# Editing an antibody against the TrpR-like protein YerC/YecD

Target, YerC/YecD from Eubacteriales (residues unprefixed): MTKQPDERKALLFSAVLSLKTPEECENFFCDLCTKTELREMTKRLWAAKLILEGKKYSEIVEETGLSTATITRVNGSLRDGSEGYMTVLSRILKNTEEGK

Starting antibody Fv (H: heavy, L: light, each numbered sequentially): VH: QVQLQQPGAELVKPGASVKLSCKASGYVSRVDQFHWVKQRPGRGLEWIGRIWYFNGKAAYNEKFKSKATLQVDKPSSTAYMQLSSLTSEDSAVYYCARLVTYEGSLVMYWGQGTTLTVSS VL: QAVVTQESALTTSPGETVTLTCRSSTGAITEGDLVNWVQEKPDHLFTGLIGGTSIRVPGVPARFSGSLIGDKAALTITGGQTEDEAIYFCALLLDKSIVFGGGTKLTVL

Backbone model:
Amino acid sequence: MTKQPDERKALLFSAVLSLKTPEECENFFCDLCTKTELREMTKRLWAAKLILEGKKYSEIVEETGLSTATITRVNGSLRDGSEGYMTVLSRILKNTEEGK
Amino acid sequence: QVQLQQPGAELVKPGASVKLSCKASGYVSRVDQFHWVKQRPGRGLEWIGRIWYFNGKAAYNEKFKSKATLQVDKPSSTAYMQLSSLTSEDSAVYYCARLVTYEGSLVMYWGQGTTLTVSS
Amino acid sequence: QAVVTQESALTTSPGETVTLTCRSSTGAITEGDLVNWVQEKPDHLFTGLIGGTSIRVPGVPARFSGSLIGDKAALTITGGQTEDEAIYFCALLLDKSIVFGGGTKLTVL
């Protein structure tokens, strides 16, 4: 039976959906991830935000330290991925005018 | 104040196609979504589909996948819905609605609707 | 497929408080769900009132409030006015789609 991969995902997603506060999020992800893994995840999400704000790749490299190859992968996910970034970021980004 | 402008009426013949417009006034965020909704008397509201303003990626109600095509035109801040192979069943009021981020959630702004009449 | 159910009609009087409800066929509506309330006035004029279950859209009068009551979403009009006579739709925002309730016709006499 290959149920374990689906069951493992279900557990992880249930755990994430149970988190109520920024402190709970920090505690859980700090336990689950290495410091490097968490840092890379935060950088990729931040890059997605900056792309949606219209920032140039050079600005994104400067702010995040990510390679242009990684930024291109994030942009590919924003444009033609599973819509995970678009769905979440559309809910949480502030409704303010961004730098023009 | 109107944030989304739609033409008031369209009259078309059966078998034709029509392209309905929805022009946003002011700033449109890249995370905004444009939704299209059909209303017929006594039939309530039917969700047709949604398009992301940023990338033009659309999702459709299965009922409308072969009927509707959604597009955005960023330079004009305009969303479009094309309806094909029109029949009398397509006569309805068609609304666009914009889902916008506000206070950590999503709120809706609606256009005035376009009354489409399909008549021989 | 989710079905959203609302009262078909309610009657109130000016100055009275009335509560409209919205139920999902797939289970309780909880704080994790995204519920919008939309007003349709008689000339096909649609106005968003509430998003995110309880967040009032800018410009909407304070007499409109959204909440959860038990397993349902609720729209409360505190001190209703004659201009509040309208049809009110509950909209459940799913991942890629919207499911609308059948609408509640509110009469203000």

All structures and outcomes here are computed predictions, not measurements.

## Mutant 1

H:Asn55 hydrogen-bonds to the target's Leu78 backbone and contacts Arg79, H:Tyr102 grazes Asn95, and L:Leu34 rests against Arg91. Do H:Asn55 to Arg, H:Tyr102 to Ile and L:Leu34 to Met reduce predicted binding?

Yes, they reduce it. No reliable pose emerges. Arginine may repel Arg79, but no edit is isolated.

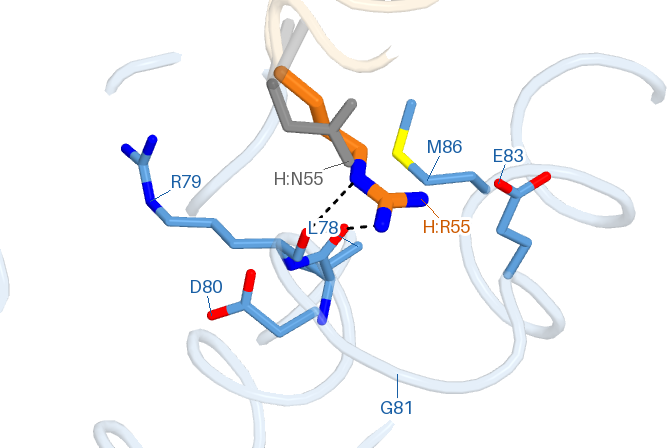
H:Asn55 to Arg near Leu78 and Arg79, with the old side chain gray, the new orange and target residues blue. The close-ups each come from a single predicted structure, whose polar contacts are dashed; the text counts only contacts that most of the models share.

## Mutant 2

H:Val31, in CDR-H1, contacts Leu52 and Ser90. With H:Val31 to Thr, would you expect a stronger or weaker binder?

Stronger, and this becomes the parent sequence. Threonine, similar in shape, keeps both contacts and hydrogen-bonds to Thr96. H:Ser29 also bonds to Thr96, and CDR-H3 gains backbone bonds to Leu93 and Lys94. Together these apparently outweigh losing H:Lys57's salt bridge to Glu83.

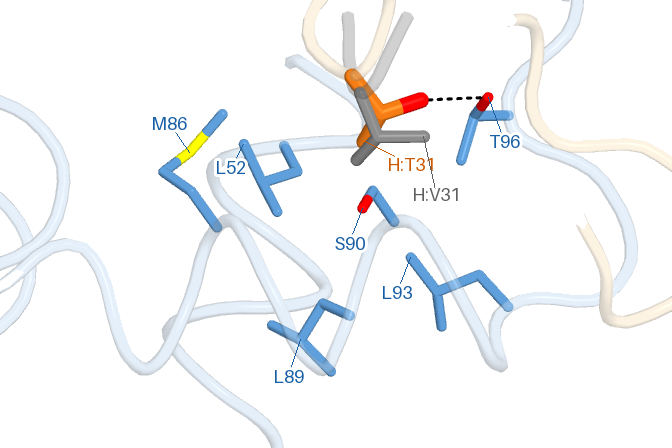
H:Val31 to Thr near Leu52, Ser90 and Thr96.

## Mutant 3

H:Gly104, in CDR-H3, shares a backbone hydrogen bond with Leu93. Does H:Gly104 to Asn make the modelled binder less sticky?

Yes, less sticky. Asparagine only brushes Arg91 and Ile92, and the backbone bonds to Leu93 and Lys94 disappear. This parent's loop arrangement may depend on glycine's flexibility.

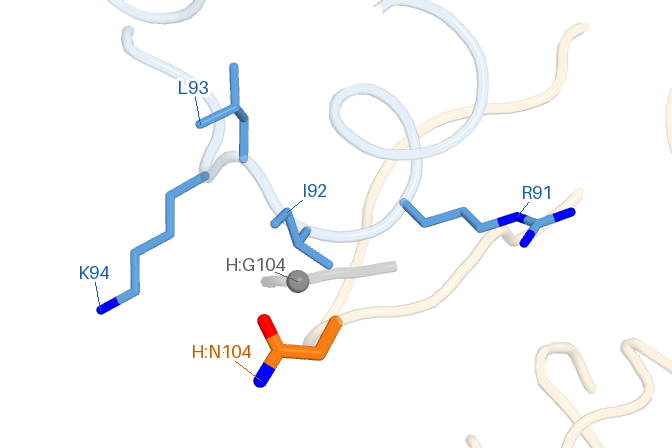
H:Gly104 to Asn near Arg91, Ile92 and Leu93.

## Mutant 4

H:Arg30, H:Asn55 and H:Thr101 hydrogen-bond to the backbones of Ile51, Leu78 and Ser90, respectively. Would H:Arg30 to Asn, H:Asn55 to Ser and H:Thr101 to Gly make predicted binding worse or better?

Far better, and all three enter the parent sequence. H:Asn30 bonds to the Leu52 backbone, H:Ser55 contacts Arg79, and H:Gly101 sits lightly against the target. H:Phe54 reaches Ile51, H:Lys57 regains Glu83, and framework H:Lys74 no longer lies near the like-charged Arg79. Smaller residues may allow better seating, though the credit cannot be divided.

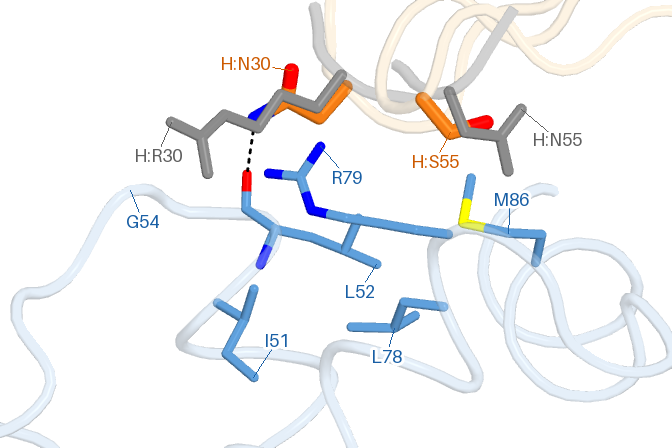
H:Arg30 to Asn and H:Asn55 to Ser near Ile51, Leu52 and Arg79.

## Mutant 5

H:Lys57, in CDR-H2, forms salt bridges with Asp80 and Glu83 and bonds to the Gly81 backbone. Does H:Lys57 to Asn reduce predicted binding?

Yes, sharply. Asparagine bonds only to the Arg79 backbone, and the pose shifts. This acidic loop probably favors a long, positive side chain.

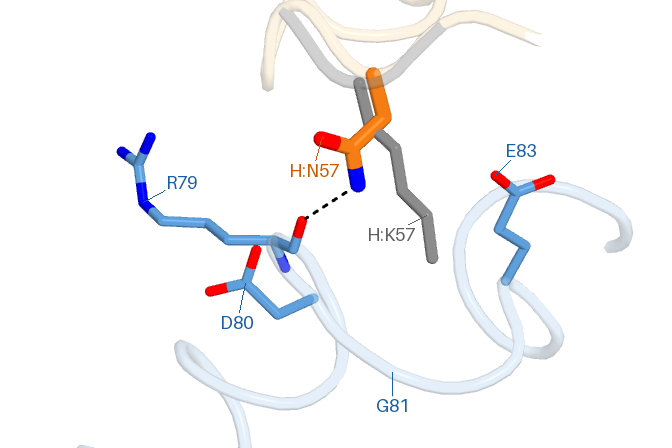
H:Lys57 to Asn near Arg79, Asp80 and Glu83.

## Mutant 6

H:Asn30 bonds to Leu52, H:Phe54 nestles among Ile51, Leu52, Leu78, Arg79 and Met86, and H:Gly104 skims Arg91. After H:Asn30 to Asp, H:Phe54 to Leu and H:Gly104 to Leu, would you expect stronger or weaker binding?

Much weaker. H:Asp30 loses the hydrogen bond, H:Leu54 keeps only Arg79 and Met86, and H:Leu104 meets Ile92. Underfilling the largely hydrophobic patch is one plausible cause.

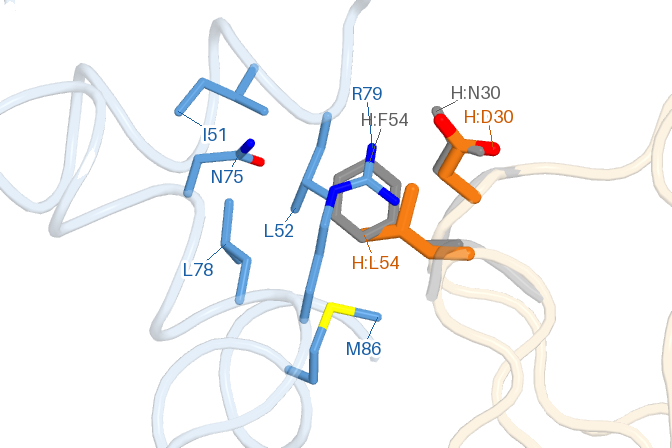
H:Phe54 to Leu and H:Asn30 to Asp near Leu52, Arg79 and Met86.

## Mutant 7

H:Trp52 bonds to Glu83 and covers Met86, Thr87 and Ser90; H:Lys57 pairs with Asp80 and Glu83; H:Tyr102 grazes Arg91. Do H:Trp52 to Asn, H:Lys57 to His and H:Tyr102 to Lys make the modelled binder less sticky?

Yes, far less sticky, with no dependable pose. Removing both a broad aromatic surface and a full positive charge probably undermines CDR-H2's grip.

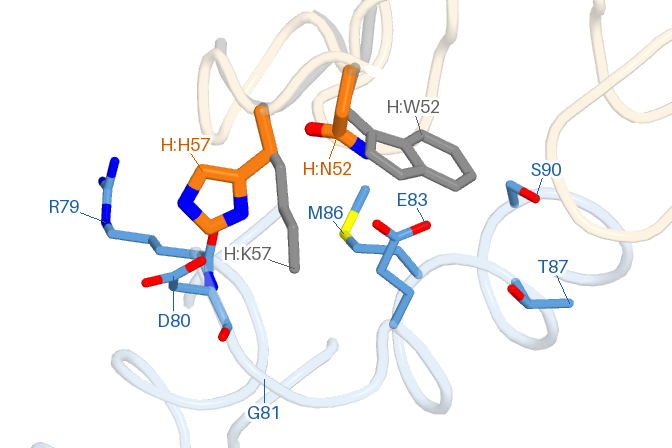
H:Lys57 to His and H:Trp52 to Asn near Glu83 and Met86, overlaid on the parent's pose.

## Mutant 8

H:Ser55 lies against Arg79. Would H:Ser55 to Gly make predicted binding worse or better?

Neither, so serine stays. Glycine hardly reaches Arg79, and H:Phe54 loses Met86. The serine side chain seems to contribute little.

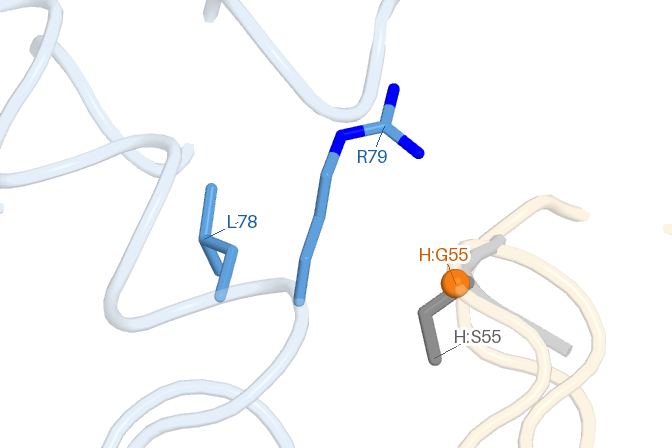
H:Ser55 to Gly near Leu78 and Arg79.

## Mutant 9

H:Ser55 contacts Arg79, H:Gly101 skims Ser90, Arg91 and Asn95, and L:Lys96 brushes Glu83. Do H:Ser55 to Gly, H:Gly101 to Arg and L:Lys96 to Glu reduce predicted binding?

Yes, severely, leaving no credible pose. H:Gly55 is harmless alone, so suspicion falls on the other edits, each placing a charge near a like one.

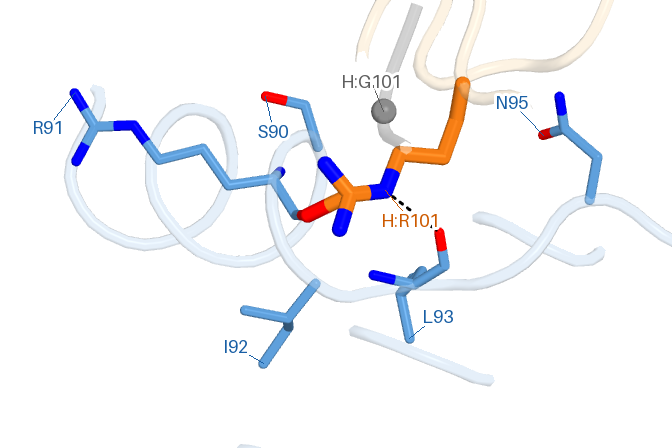
H:Gly101 to Arg near Ser90, Arg91 and Asn95.

## Mutant 10

H:Gly101 lightly touches Ser90, Arg91 and Asn95. With H:Gly101 to Asp alone, would you expect a stronger or weaker binder?

Much weaker, and the pose is uncertain. Neutral threonine fits here in earlier parents, so the trouble may be a charge pressed against the helix's end, where backbone oxygens repel aspartate.

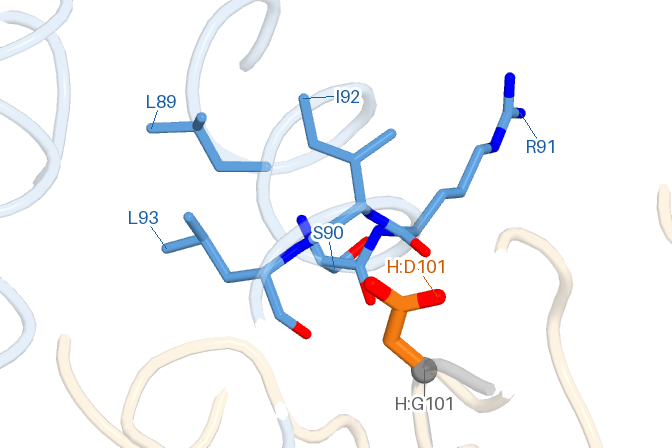
H:Gly101 to Asp near Ser90 and Arg91, overlaid on the parent's pose.

## Mutant 11

H:Leu106, in CDR-H3, leans on Arg91. Does H:Leu106 to Phe make the modelled binder less sticky?

Yes, far less sticky. Phenylalanine keeps Arg91 and adds Ser90, so contacts do not explain the drop. A rigid ring may fit less comfortably.

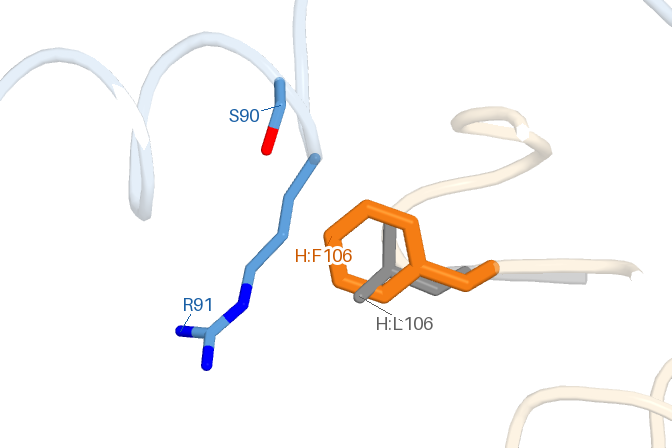
H:Leu106 to Phe near Ser90 and Arg91.

## Mutant 12

In the current parent, H:Gly104 only grazes Arg91. Would H:Gly104 to Asn now make predicted binding worse or better?

Better, and it joins the parent sequence. Faint contacts with Arg91 and Ile92 hardly explain the gain. Unlike in mutant 3, however, there is no Leu93 backbone bond to lose, which may explain the reversal.

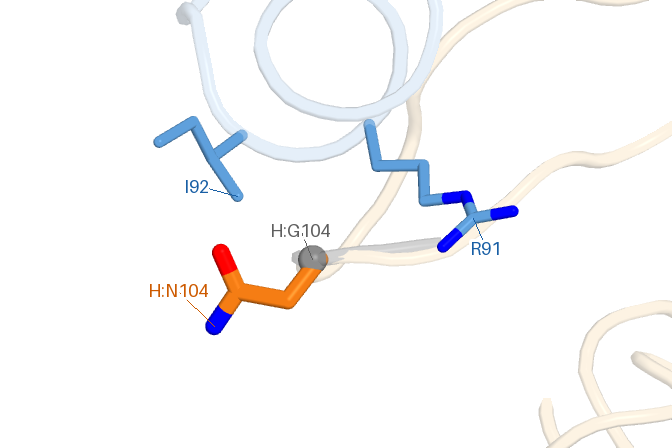
H:Gly104 to Asn near Arg91 and Ile92.

## Mutant 13

H:Asn30 touches Leu52 and bonds to its backbone. Does H:Asn30 to Arg reduce predicted binding?

Yes, greatly. Arginine bonds to the Ile51 backbone instead, H:Tyr27 loses Thr96, and H:Lys74 again approaches Arg79. The longer residue probably seats the antibody less favorably, suggesting that H:Asn30 contributes to mutant 4's gain.

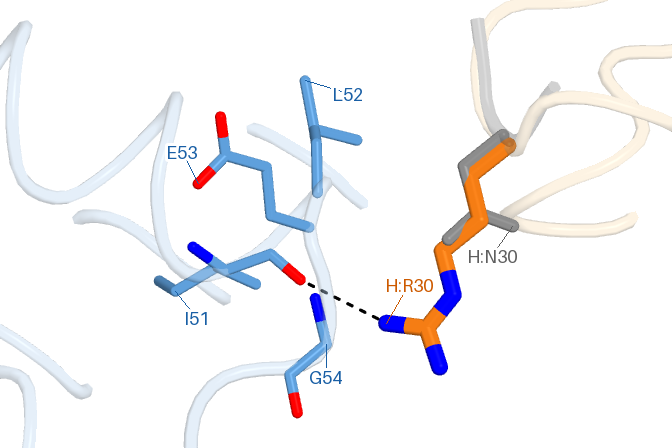
H:Asn30 to Arg near Ile51 and Leu52.

## Mutant 14

H:Tyr27 contacts Thr96 and Gly99, H:Phe54 fills the patch around Leu52 and Met86, and H:Ser105 skims Arg91. After H:Tyr27 to Asp, H:Phe54 to Gln and H:Ser105 to Asp, would you expect stronger or weaker binding?

Much weaker, with no trustworthy pose. Polar glutamine probably suits the hydrophobic patch poorly, though either aspartate could also hurt.

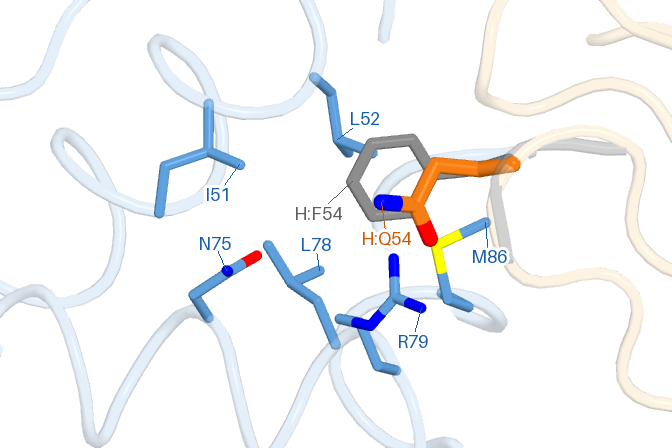
H:Phe54 to Gln near Leu52, Leu78 and Met86.

## Mutant 15

H:Tyr102 makes only glancing contact with Arg91. Does H:Tyr102 to Leu make the modelled binder less sticky?

No, about equally sticky, and tyrosine stays. Leucine likewise grazes Arg91, while H:Thr31 picks up Leu93. Position 102 appears peripheral.

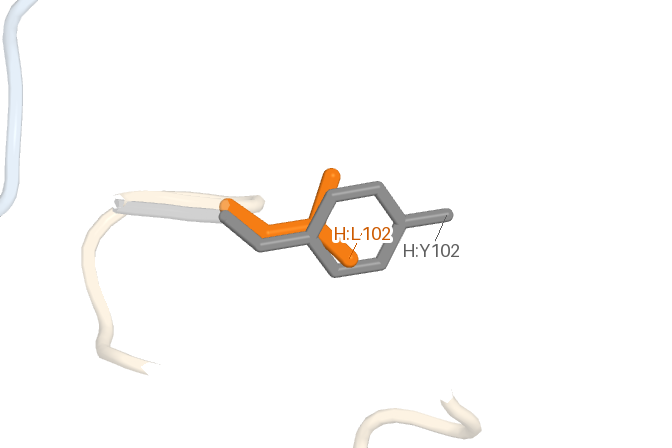
H:Tyr102 to Leu, with no target residue close enough to draw.

## Mutant 16

H:Tyr27 rests on Thr96 and Gly99 in the target's tail. Would H:Tyr27 to Phe make predicted binding worse or better?

Neither, so the parent stands. Phenylalanine lies along Asn95, Thr96 and Glu97, suggesting that the hydroxyl is dispensable.

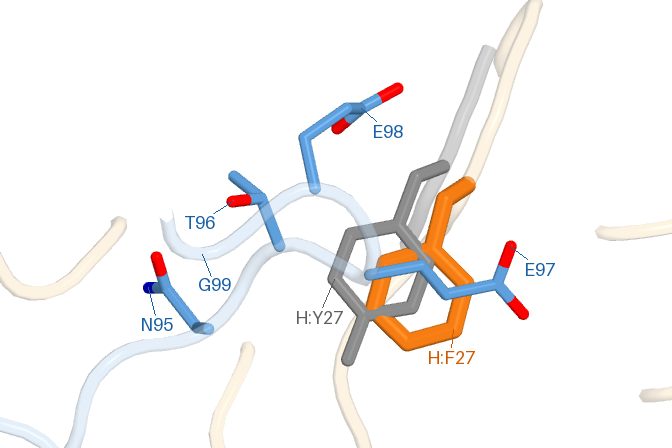
H:Tyr27 to Phe near Asn95, Thr96 and Glu97.

## Mutant 17

H:Asn30 bonds to Leu52, H:Thr31 contacts Ser90, and H:Ser55 touches Arg79. Do H:Asn30 to Arg, H:Thr31 to Ile and H:Ser55 to Asn reduce predicted binding?

Yes, heavily. H:Arg30 and H:Asn55 bond to the Glu53 and Leu78 backbones, and H:Ile31 adds Leu52 and Leu93. But H:Lys57 loses Gly81 and Glu83, and H:Lys74 nears Arg79. Given mutant 13, arginine alone could account for the drop.

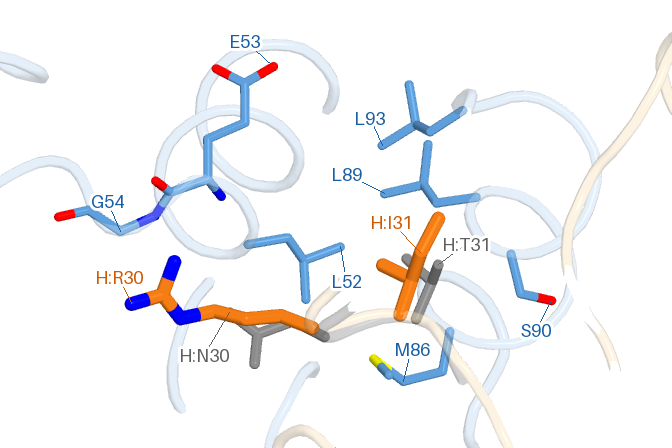
H:Thr31 to Ile and H:Asn30 to Arg near Leu52, Glu53 and Ser90.

## Mutant 18

H:Gln33 brushes Ser90, H:Val100 brushes Asn95, and H:Leu106 contacts Arg91. With H:Gln33 to Lys, H:Val100 to Ala and H:Leu106 to Tyr, would you expect a stronger or weaker binder?

Weaker. H:Lys33 finds no steady partner, and H:Ala100 still grazes Asn95. H:Tyr106 bonds to Ser90, but L:Leu34 loses Arg91 and L:Lys96 loses a salt bridge to Glu83. The ring may displace the light chain, though its effect is not isolated.

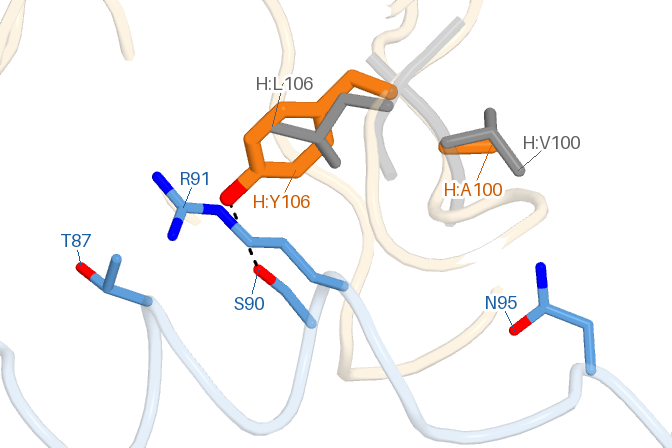
H:Leu106 to Tyr and H:Val100 to Ala near Ser90, Arg91 and Asn95.

## What the predictions favor

Mutant 12 is the best design, with a confidently modelled interface and far better predicted binding than the start. It carries H:Arg30 to Asn, H:Val31 to Thr, H:Asn55 to Ser, H:Thr101 to Gly and H:Gly104 to Asn.

Final sequence: VH: QVQLQQPGAELVKPGASVKLSCKASGYVSNTDQFHWVKQRPGRGLEWIGRIWYFSGKAAYNEKFKSKATLQVDKPSSTAYMQLSSLTSEDSAVYYCARLVGYENSLVMYWGQGTTLTVSS VL: QAVVTQESALTTSPGETVTLTCRSSTGAITEGDLVNWVQEKPDHLFTGLIGGTSIRVPGVPARFSGSLIGDKAALTITGGQTEDEAIYFCALLLDKSIVFGGGTKLTVL

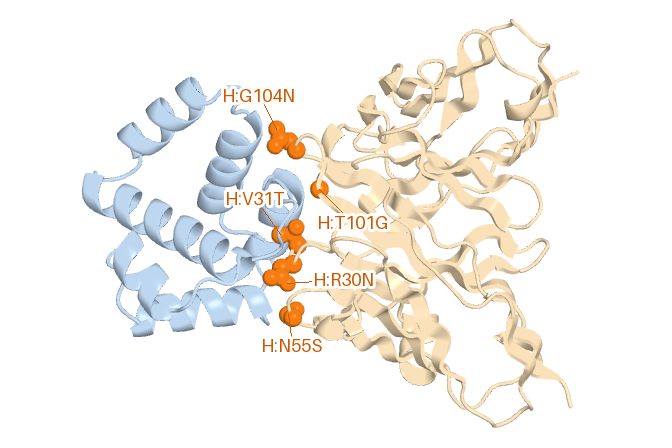
The final complex, target pale blue and binder pale orange, with changed side chains as orange spheres.

The predictions favor positive charge facing Asp80 and Glu83, supplied by H:Lys57 with support from H:Arg50 and L:Lys96. They also appear to favor aromatic cover, with H:Trp52 over Met86, Thr87 and Ser90 and H:Phe54 in the Leu52 patch, although these two are only ever edited alongside others.

Around this core, compact neutral residues fare best: H:Asn30 against Leu52, H:Thr31 by Ser90, serine or glycine at H:55, glycine at H:101 and leucine at H:106 against Arg91. Positions H:27 and H:102 tolerate the hydrophobic replacements tried singly, while H:Asn104 helps only in the later parent.

The predictions argue against removing H:Lys57's charge, restoring arginine at H:30, putting a charge at H:101 or placing a ring at H:106, even when it adds contacts.